Biochemist: What are the two sequences?

Structural biologist: The target is a coil-containing protein from an unclassified Caudoviricetes virus, possibly just one domain of it: MTNLEAMQDADLRQMIRDVELLERLLSNLVGYRCPPKGSSSLDWDIYRGKCVRRNTLKNDITRLQELITERWRELVEEGYESTI

The starting design is a 93-residue minibinder: REELLRELSELIEYLERLIRYYKRELRRLLEANGGGYSDAAMEVIEKIAFLEDVLNIAKGKRKDVRETDDPEFIEEVRKIVKEIREKVEKLIQ

Here is the predicted structure of the unmutated complex.
């Protein structure tokens, strides 16, 4: 399977869309500011949750990118092997 | 104290219903866009993320209220419930 044909795989395309989603979500969290001094305890709890979610998103993106690379490699190798 | 626990349980149920509503909306938006994440879907995802954050906070506070007699803490939790309701009302406008 050529690189172009591998890019048409439905599962690979969905994983790429999922990375794009996670990157958009991470971009929204990277600029999130610490609450002003005097903010309510709720605002601080929300901020802490966003900090945790930011770190989780970074790890999820890395893992999903690794799965994308693995799937792409599998598809290319299958195409090569089937050209008997 | 018992009134606050009832208020927390009602808030938790309300948040859970909202999350289910928005998860259904998200599914509809994804299906309409062939699995792609439109701007409308992104807004819904952000609403779900916020609702899940405050749901977890509310559940934690309900557990803490069951386990403490501190009236100062009880009053703080009453304020948190009110703040959550206000933020949720702004979100769903």
């Amino acid at each position: 399977m050529t690189n172009l044909e591998a890019m048409q795989d439905a599962d690979l395309r969905q994983m790429i869309r999922d990375v794009e989603l996670l990157e958009r979500l991470l971009s929204n969290l990277v600029g999130y500011r610490c609450p002003p001094k005097g903010s309510s305890s709720l605002d601080w709890d929300i901020y802490r949750g966003k900090c945790v979610r930011r770190n989780t998103l970074k790890n999820d993106i890395t893992r999903l990118q690794e799965l994308i690379t693995e799937r792409w490699r599998e598809l290319v190798e299958e195409g090569y092997e089937s050209t008997i | 104290r018992e009134e606050l626990l009832r208020e927390l349980s009602e808030l938790i149920e309300y948040l859970e219903r909202l999350i289910r509503y928005y998860k259904r909306e998200l599914r509809r938006l994804l299906e309409a866009n062939g699995g792609g994440y439109s701007d409308a879907a992104m807004e819904v995802i952000e609403k779900i993320a916020f609702l899940e954050d405050v749901l977890n906070i509310a559940k934690g506070k309900r557990k803490d209220v069951r386990e403490t007699d501190d009236p100062e803490f009880i009053e703080e939790v009453r304020k948190i419930v009110k703040e959550i309701r206000e933020k949720v009302e702004k979100l769903i406008q």

All structures and binding outcomes here are computed predictions, not measurements.

Biochemist: What does the site look like?

Structural biologist: It is mostly helical. One patch has the target's Leu21 and Leu25 among Arg17, Asp18, Arg24 and Asn28. Another has its Leu42 and Ile46 among Ser40, Ser41, Asp43 and Asp45, with Arg53 further along. The binder meets them with helices 2 and 3 and the loop before helix 2.

Biochemist: The first candidate changes that loop, glycine 34 to glutamine. What happens?

Structural biologist: It ranks about the same. Either residue only grazes the target's Arg17, so the added side chain finds little to do. The starting design remains the parent, the best so far on which each candidate is built.

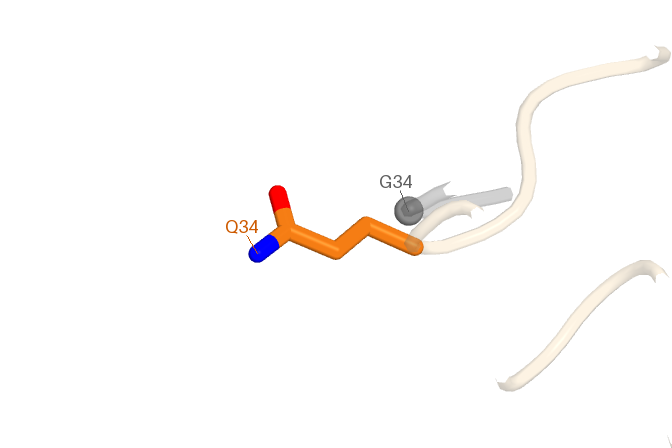
Glycine 34 to glutamine, with no target residue near enough to draw; close-ups show the old side chain in gray, the new in orange and target residues in blue. In every panel, a dashed line is a polar contact in that particular model; a bond that most other predictions lack is treated as absent in the text.

Biochemist: And isoleucine 80 to asparagine, in helix 3?

Structural biologist: That is a better predicted binder and becomes the parent. Isoleucine only brushes the target's Ser41 and Leu42, whereas asparagine hydrogen-bonds to Ser41. An amide probably suits that hydroxyl better than a loosely placed hydrocarbon does.

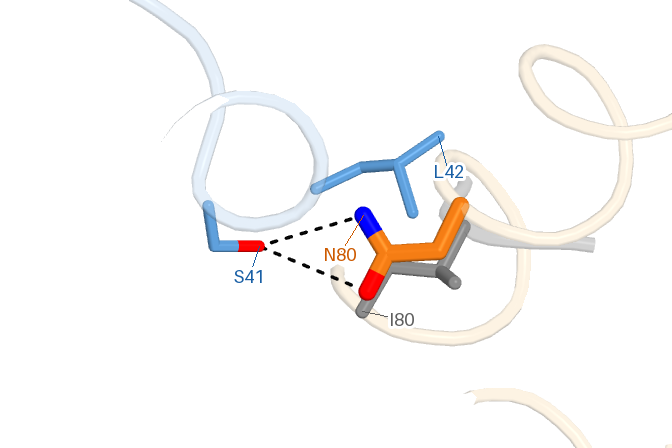
Isoleucine 80 to asparagine, with the target's Ser41 and Leu42.

Biochemist: What about glutamate 83 to glutamine, one turn along?

Structural biologist: The ranking hardly moves, so the parent stays. Glutamate hydrogen-bonds to the target's Ser40 and rests against Leu42. Glutamine, similar in shape but uncharged, keeps only the Leu42 contact, suggesting that the charge and hydrogen bond are dispensable.

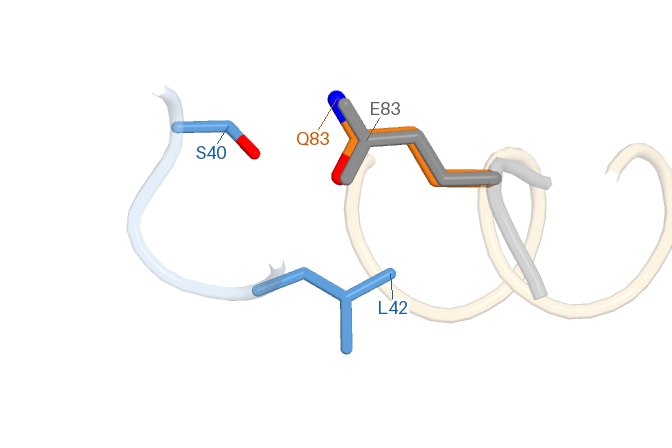
Glutamate 83 to glutamine, with the target's Ser40 and Leu42.

Biochemist: And glutamate 83 to tyrosine?

Structural biologist: It ranks far worse and is dropped. The binder can no longer be placed reliably, so I have no new contacts to describe. Since glutamine is tolerated, a bulky ring beside the target's Ser40 and Leu42 is a likelier problem than the lost charge.

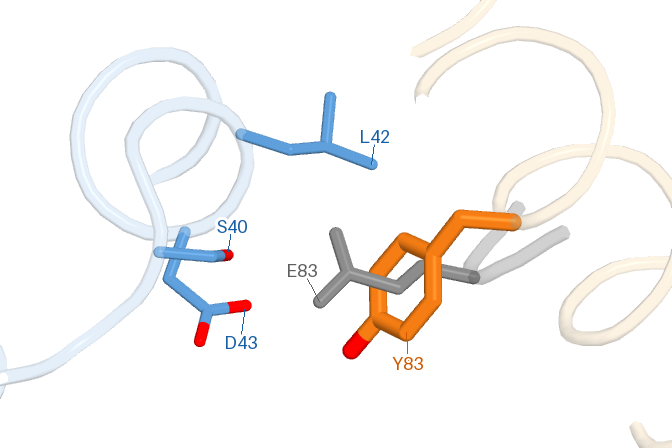
Glutamate 83 to tyrosine, with the target's Ser40, Leu42 and Asp43.

Biochemist: Next come glutamate 46 to valine, phenylalanine 50 to leucine, aspartate 53 to glutamate and glutamate 76 to leucine, together.

Structural biologist: The result is a poorer predicted binder, and we keep the parent. Val46 gives up contact with the target's Leu25 and the hydrogen bond to Asn28, while Leu50 loses a faint touch on Ile46. Glu53 retains the salt bridge to the target's Arg53 and adds contact with Gly49. Leu76 still meets Ser41 but cannot hydrogen-bond to it. The binder's Tyr37 also loses a backbone hydrogen bond to Arg24. Those losses may add up, but no single edit can be blamed.

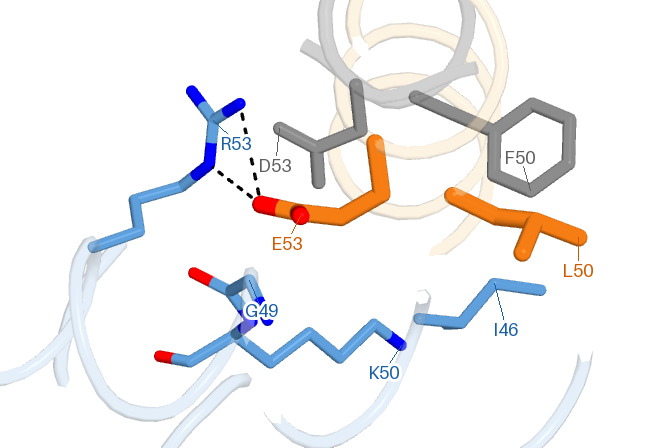
Aspartate 53 to glutamate and phenylalanine 50 to leucine, with the target's Ile46, Gly49, Lys50 and Arg53.

Biochemist: How does glutamate 46 to phenylalanine fare alone?

Structural biologist: It ranks level with the parent and isn't kept. The ring lies against the target's Leu25 and Asn28, as glutamate does, but without the hydrogen bond to Asn28. Nonpolar contact may make up for that bond.

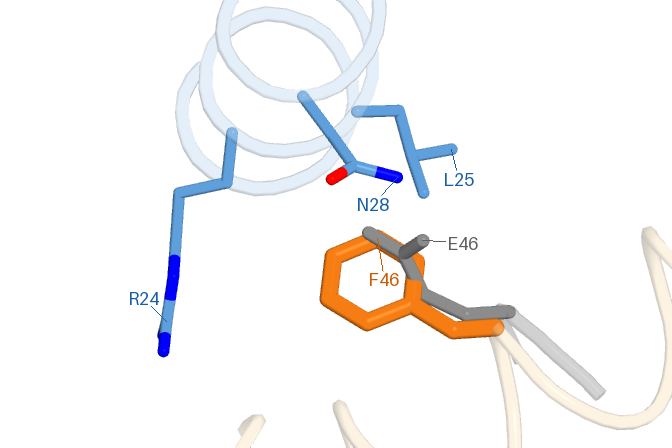
Glutamate 46 to phenylalanine, with the target's Arg24, Leu25 and Asn28.

Biochemist: What about lysine 87 to leucine, in helix 3?

Structural biologist: There is no real change in rank, and lysine stays. Its long chain lies along the target's Leu42 and Ile46 and ends in a salt bridge with Asp43. Leucine loses the bridge and scarcely reaches the other two. The contacts don't explain why that costs so little.

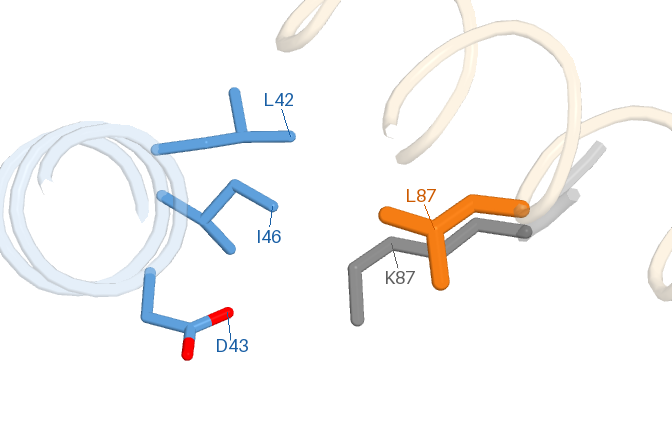
Lysine 87 to leucine, with the target's Leu42, Asp43 and Ile46.

Biochemist: And glutamate 13 to alanine, in helix 1?

Structural biologist: The two designs rank alike, so the parent stands. Neither residue makes lasting contact with the target, and alanine is comfortable in a helix.

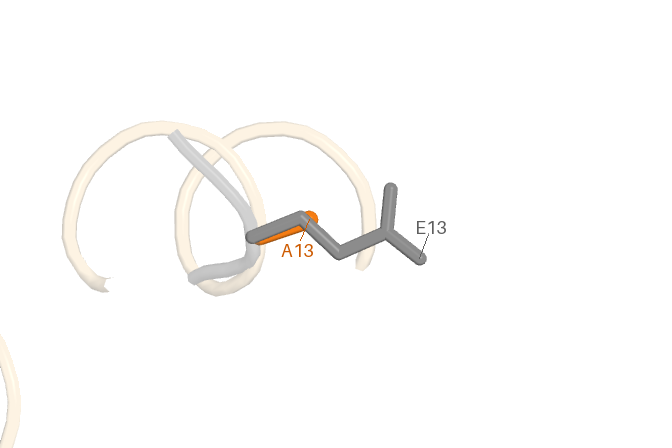
Glutamate 13 to alanine, with no target residue near enough to draw.

Biochemist: Suppose we combine methionine 42 to phenylalanine, glutamate 46 to alanine, lysine 61 to leucine and glutamate 83 to leucine.

Structural biologist: That gives a far poorer predicted binder, which is discarded. Its position on the target is uncertain. In the parent, Met42 covers the target's Leu21, Arg24 and Leu25, while Glu46, Lys61 and Glu83 make polar links to Asn28, Asp45 and Ser40, respectively. The replacements cannot make those links, though I can't say which edit matters most.

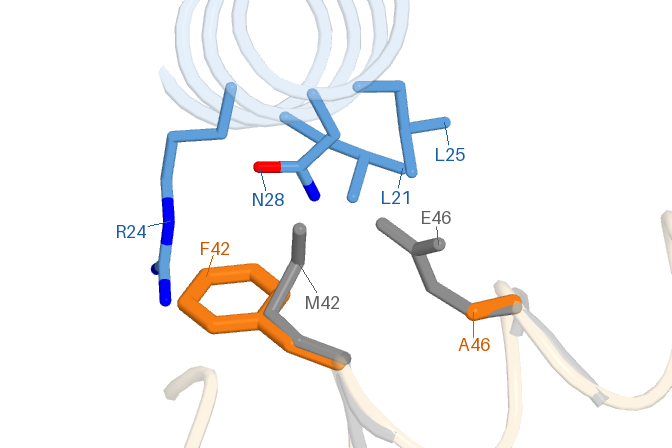
Methionine 42 to phenylalanine and glutamate 46 to alanine, laid onto the parent's pose, with the target's Leu21, Arg24, Leu25 and Asn28.

Biochemist: What does aspartate 39 to arginine do, in helix 2?

Structural biologist: It leaves the ranking essentially unchanged and isn't adopted. Aspartate forms a salt bridge with the target's Arg24, while arginine makes no persistent contact. Perhaps the bridge is exposed to water and worth little.

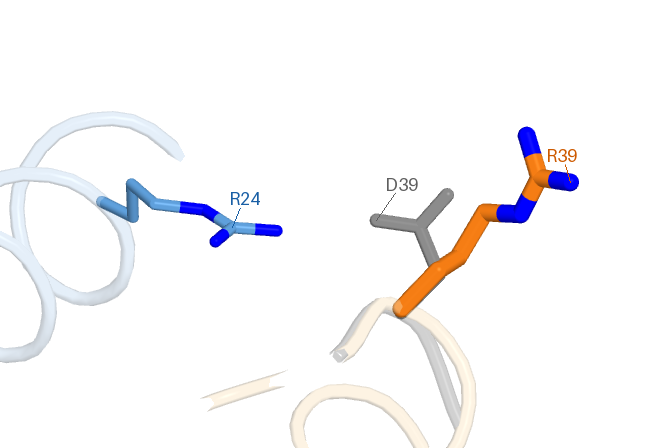
Aspartate 39 to arginine, with the target's Arg24.

Biochemist: Now take alanine 49 to threonine, lysine 61 to glutamine, glutamate 76 to lysine and lysine 87 to phenylalanine.

Structural biologist: Together they rank much worse, so none is kept. No dependable arrangement of the complex emerges. The edits remove the charges that pair with the target's Asp45 and Asp43, reverse the charge beside Ser41, and put a branched residue near Arg53. Any of these could contribute.

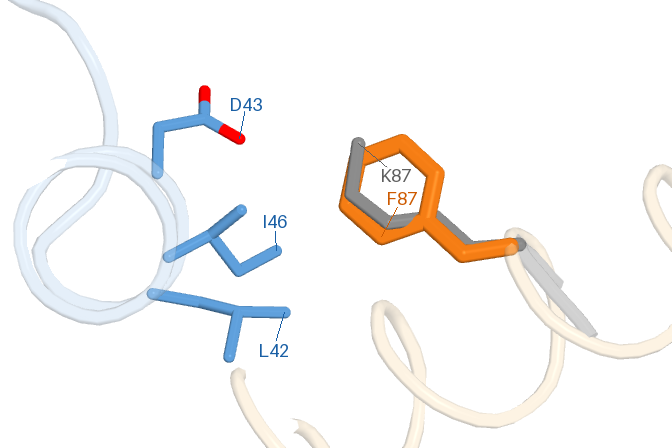
Lysine 87 to phenylalanine, laid onto the parent's pose, with the target's Leu42, Asp43 and Ile46.

Biochemist: How about glycine 36 to tryptophan, methionine 42 to leucine, glutamate 46 to serine and isoleucine 57 to tyrosine?

Structural biologist: This candidate is a much poorer predicted binder and is set aside. Its docking is unresolved. The parent's Ile57 nestles against the target's Leu42, Asp45 and Ile46, and Gly36 skims Arg17, so large rings might crowd either spot. The edits at binder positions 42 and 46 also alter the cover over the target's Leu25, leaving the cause open.

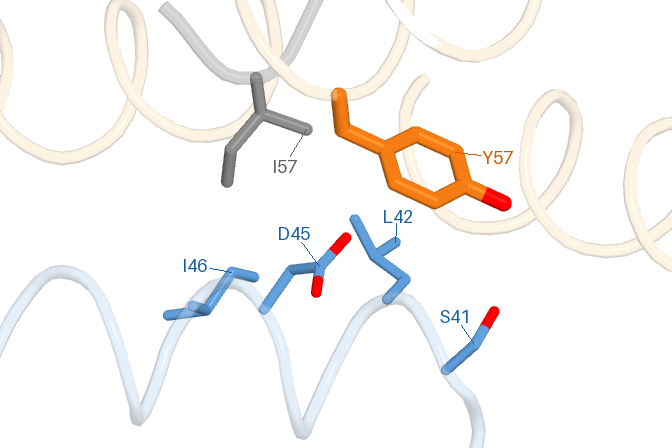
Isoleucine 57 to tyrosine, with the target's Ser41, Leu42, Asp45 and Ile46.

Biochemist: And tyrosine 37 to lysine, in the loop?

Structural biologist: It ranks far worse, and tyrosine stays. In the parent, Tyr37 lies against the target's Arg17, Asp18 and Leu21, hydrogen-bonds to Asp18, and makes a backbone hydrogen bond to Arg24. With lysine, the prediction finds no trustworthy placement. I infer that a flexible, positive chain near those arginines cannot replace a broad ring with a hydroxyl.

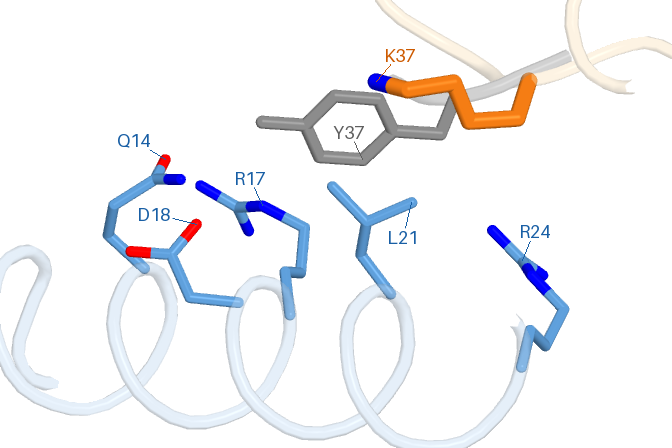
Tyrosine 37 to lysine, with the target's Gln14, Arg17, Asp18, Leu21 and Arg24.

Biochemist: What about methionine 42 to aspartate?

Structural biologist: The candidate ranks worse and is dropped. Aspartate gains a salt bridge to the target's Arg24 but abandons Leu21 and Leu25. Elsewhere, the binder's Asp53 gains a bridge to the target's Lys50, while the hydrogen bonds from Tyr37 to Arg24 and Glu46 to Asn28 disappear, as does Lys87's contact with Ile46. A charge beside the target's leucines seems a poor trade for a nonpolar side chain.

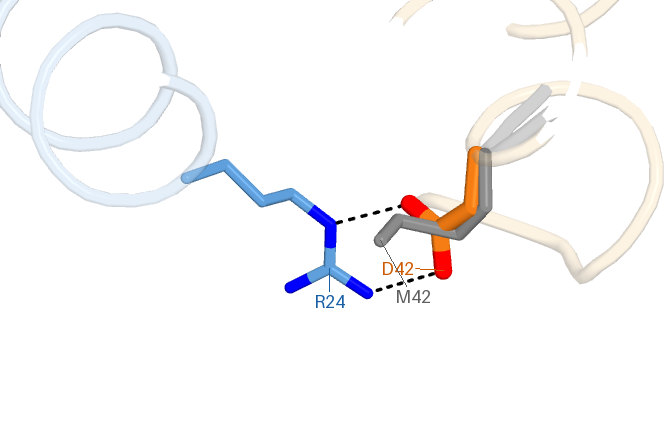
Methionine 42 to aspartate, with the parent laid onto the new pose and the target's Arg24 drawn.

Biochemist: Consider tyrosine 37 to phenylalanine, isoleucine 57 to valine, glutamate 83 to phenylalanine and isoleucine 84 to threonine.

Structural biologist: Here we get a far poorer predicted binder, and the parent stands. The model cannot settle where it sits. Phe37 lacks the hydroxyl for the target's Asp18, while Val57 and Thr84 offer less hydrocarbon to Leu42. Phe83 puts a ring where tyrosine alone ranks far worse, making it a suspect, though the edits aren't separated.

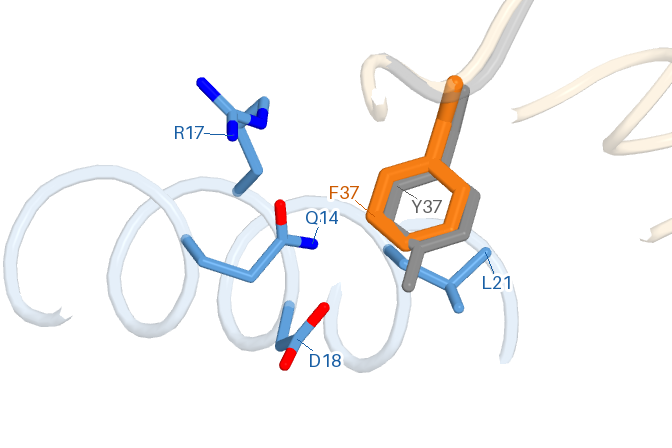
Tyrosine 37 to phenylalanine, laid onto the parent's pose, with the target's Gln14, Arg17, Asp18 and Leu21.

Biochemist: What happens with alanine 49 to leucine, in helix 2?

Structural biologist: It ranks better and takes over as the parent. Alanine hardly reaches the target's Arg53. Leucine presses against both Leu25 and Arg53, and a backbone hydrogen bond to Arg53 appears. It probably fills spare room between the target's leucine and the arginine's hydrocarbon stem.

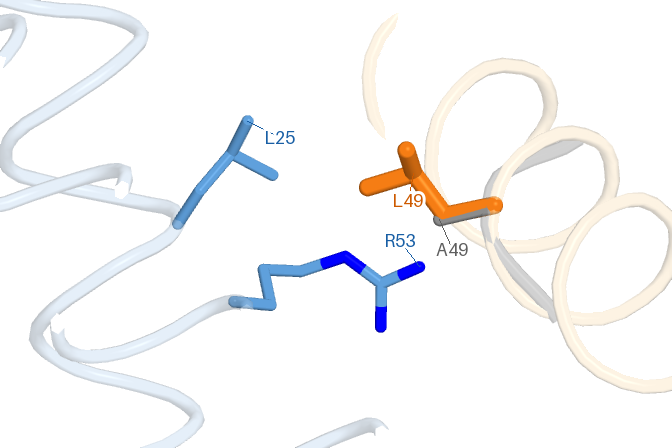
Alanine 49 to leucine, with the target's Leu25 and Arg53.

Biochemist: And isoleucine 84 to methionine, in helix 3?

Structural biologist: It is neither a better nor a poorer predicted binder, so isoleucine remains. Both nonpolar side chains sit against the target's Leu42, apparently serving equally well. The binder's Glu76 loses some contact with Ser41, at no evident cost.

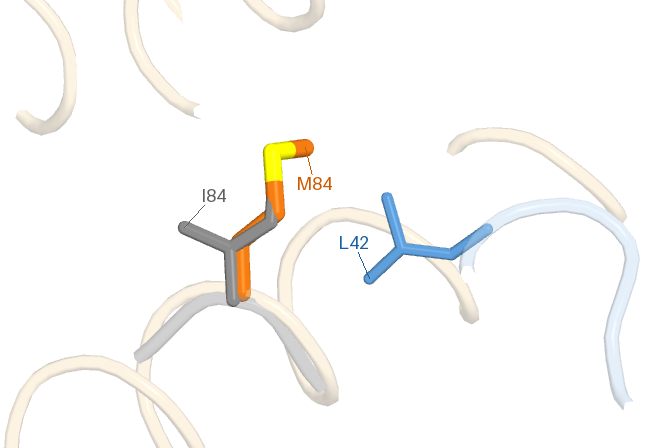
Isoleucine 84 to methionine, with the target's Leu42.

Biochemist: What about glutamate 75 to alanine, in the same helix?

Structural biologist: It ranks much like the parent and isn't carried forward. Neither residue consistently touches the target, so there is little to gain or lose.

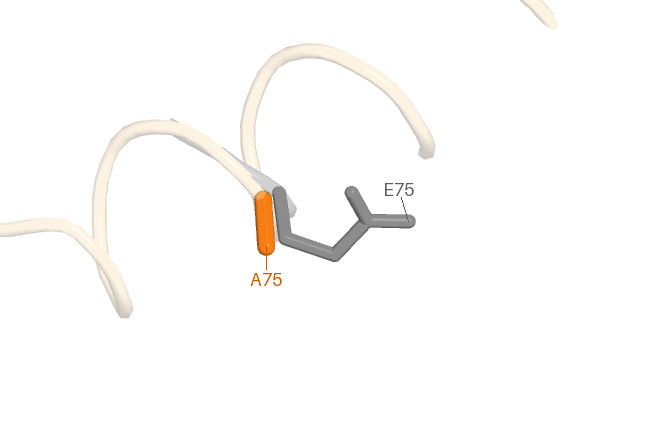
Glutamate 75 to alanine, with no target residue near enough to draw.

Biochemist: Then there are arginine 1 to proline, glutamate 16 to glutamine, glycine 36 to asparagine and methionine 42 to valine.

Structural biologist: This combination is a better predicted binder, and all four edits are kept. Binder positions 1 and 16 stay clear of the target, and Asn36 only skims Arg17, as glycine does. Val42 keeps contact with the target's Arg24 but lets go of Leu21. Meanwhile, the binder's Glu46 gains contact with Leu25 and its Val54 with the target's Ile46, while Gly35 loses a backbone hydrogen bond to Gln14. The interface may settle differently, but the contacts don't single out a cause.

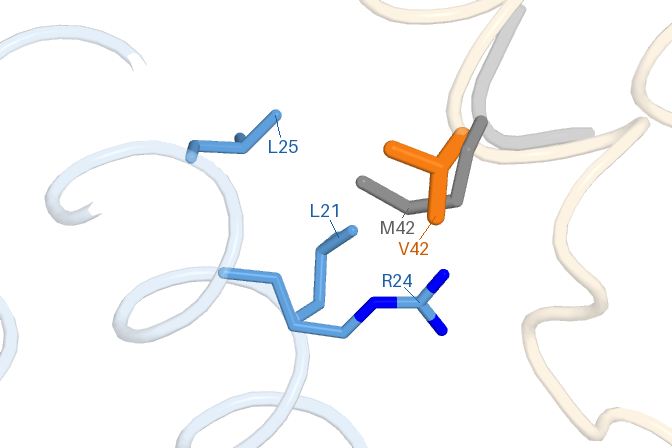
Methionine 42 to valine, with the target's Leu21, Arg24 and Leu25.

Biochemist: Which design is best overall?

Structural biologist: That last one, which ranks far better than the start and has a confidently predicted interface. It carries Pro1, Gln16, Asn36, Val42, Leu49 and Asn80: PEELLRELSELIEYLQRLIRYYKRELRRLLEANGGNYSDAAVEVIEKILFLEDVLNIAKGKRKDVRETDDPEFIEEVRKNVKEIREKVEKLIQ

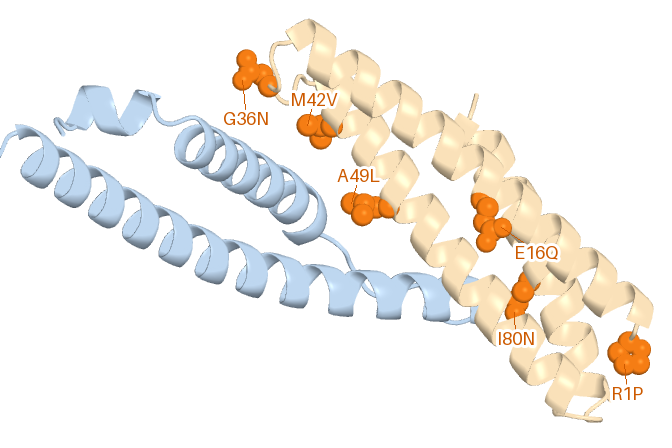
The final complex, with the target in pale blue, the binder in pale orange and side chains that differ from the start as orange spheres.

Biochemist: So what does this target want from a binder?

Structural biologist: The predictions favor nonpolar cover for both patches, with polar partners around them. The best evidence comes from single edits: tyrosine at binder position 37 against the target's Arg17, Asp18 and Leu21, leucine at 49 against Leu25 and Arg53, and asparagine at 80 for Ser41. The binder's Ile45 covers the target's Leu21 and Leu25, its Ile57 covers Leu42 and Ile46, and isoleucine or methionine at 84 meets Leu42, although Ile45 and Ile57 are never changed alone.

The binder's Asp53, Lys61 and Glu76 pair with the target's Arg53, Asp45 and Ser41, but their individual worth is unknown. The polar links from binder positions 39, 46, 83 and 87 can each be given up without much predicted cost.

The predictions argue against lysine at binder position 37, aspartate at 42, where methionine or valine serves, and tyrosine or probably other rings at 83, where glutamate or glutamine fits. They also disfavor replacing several interface residues at once, since every such candidate here ranks worse.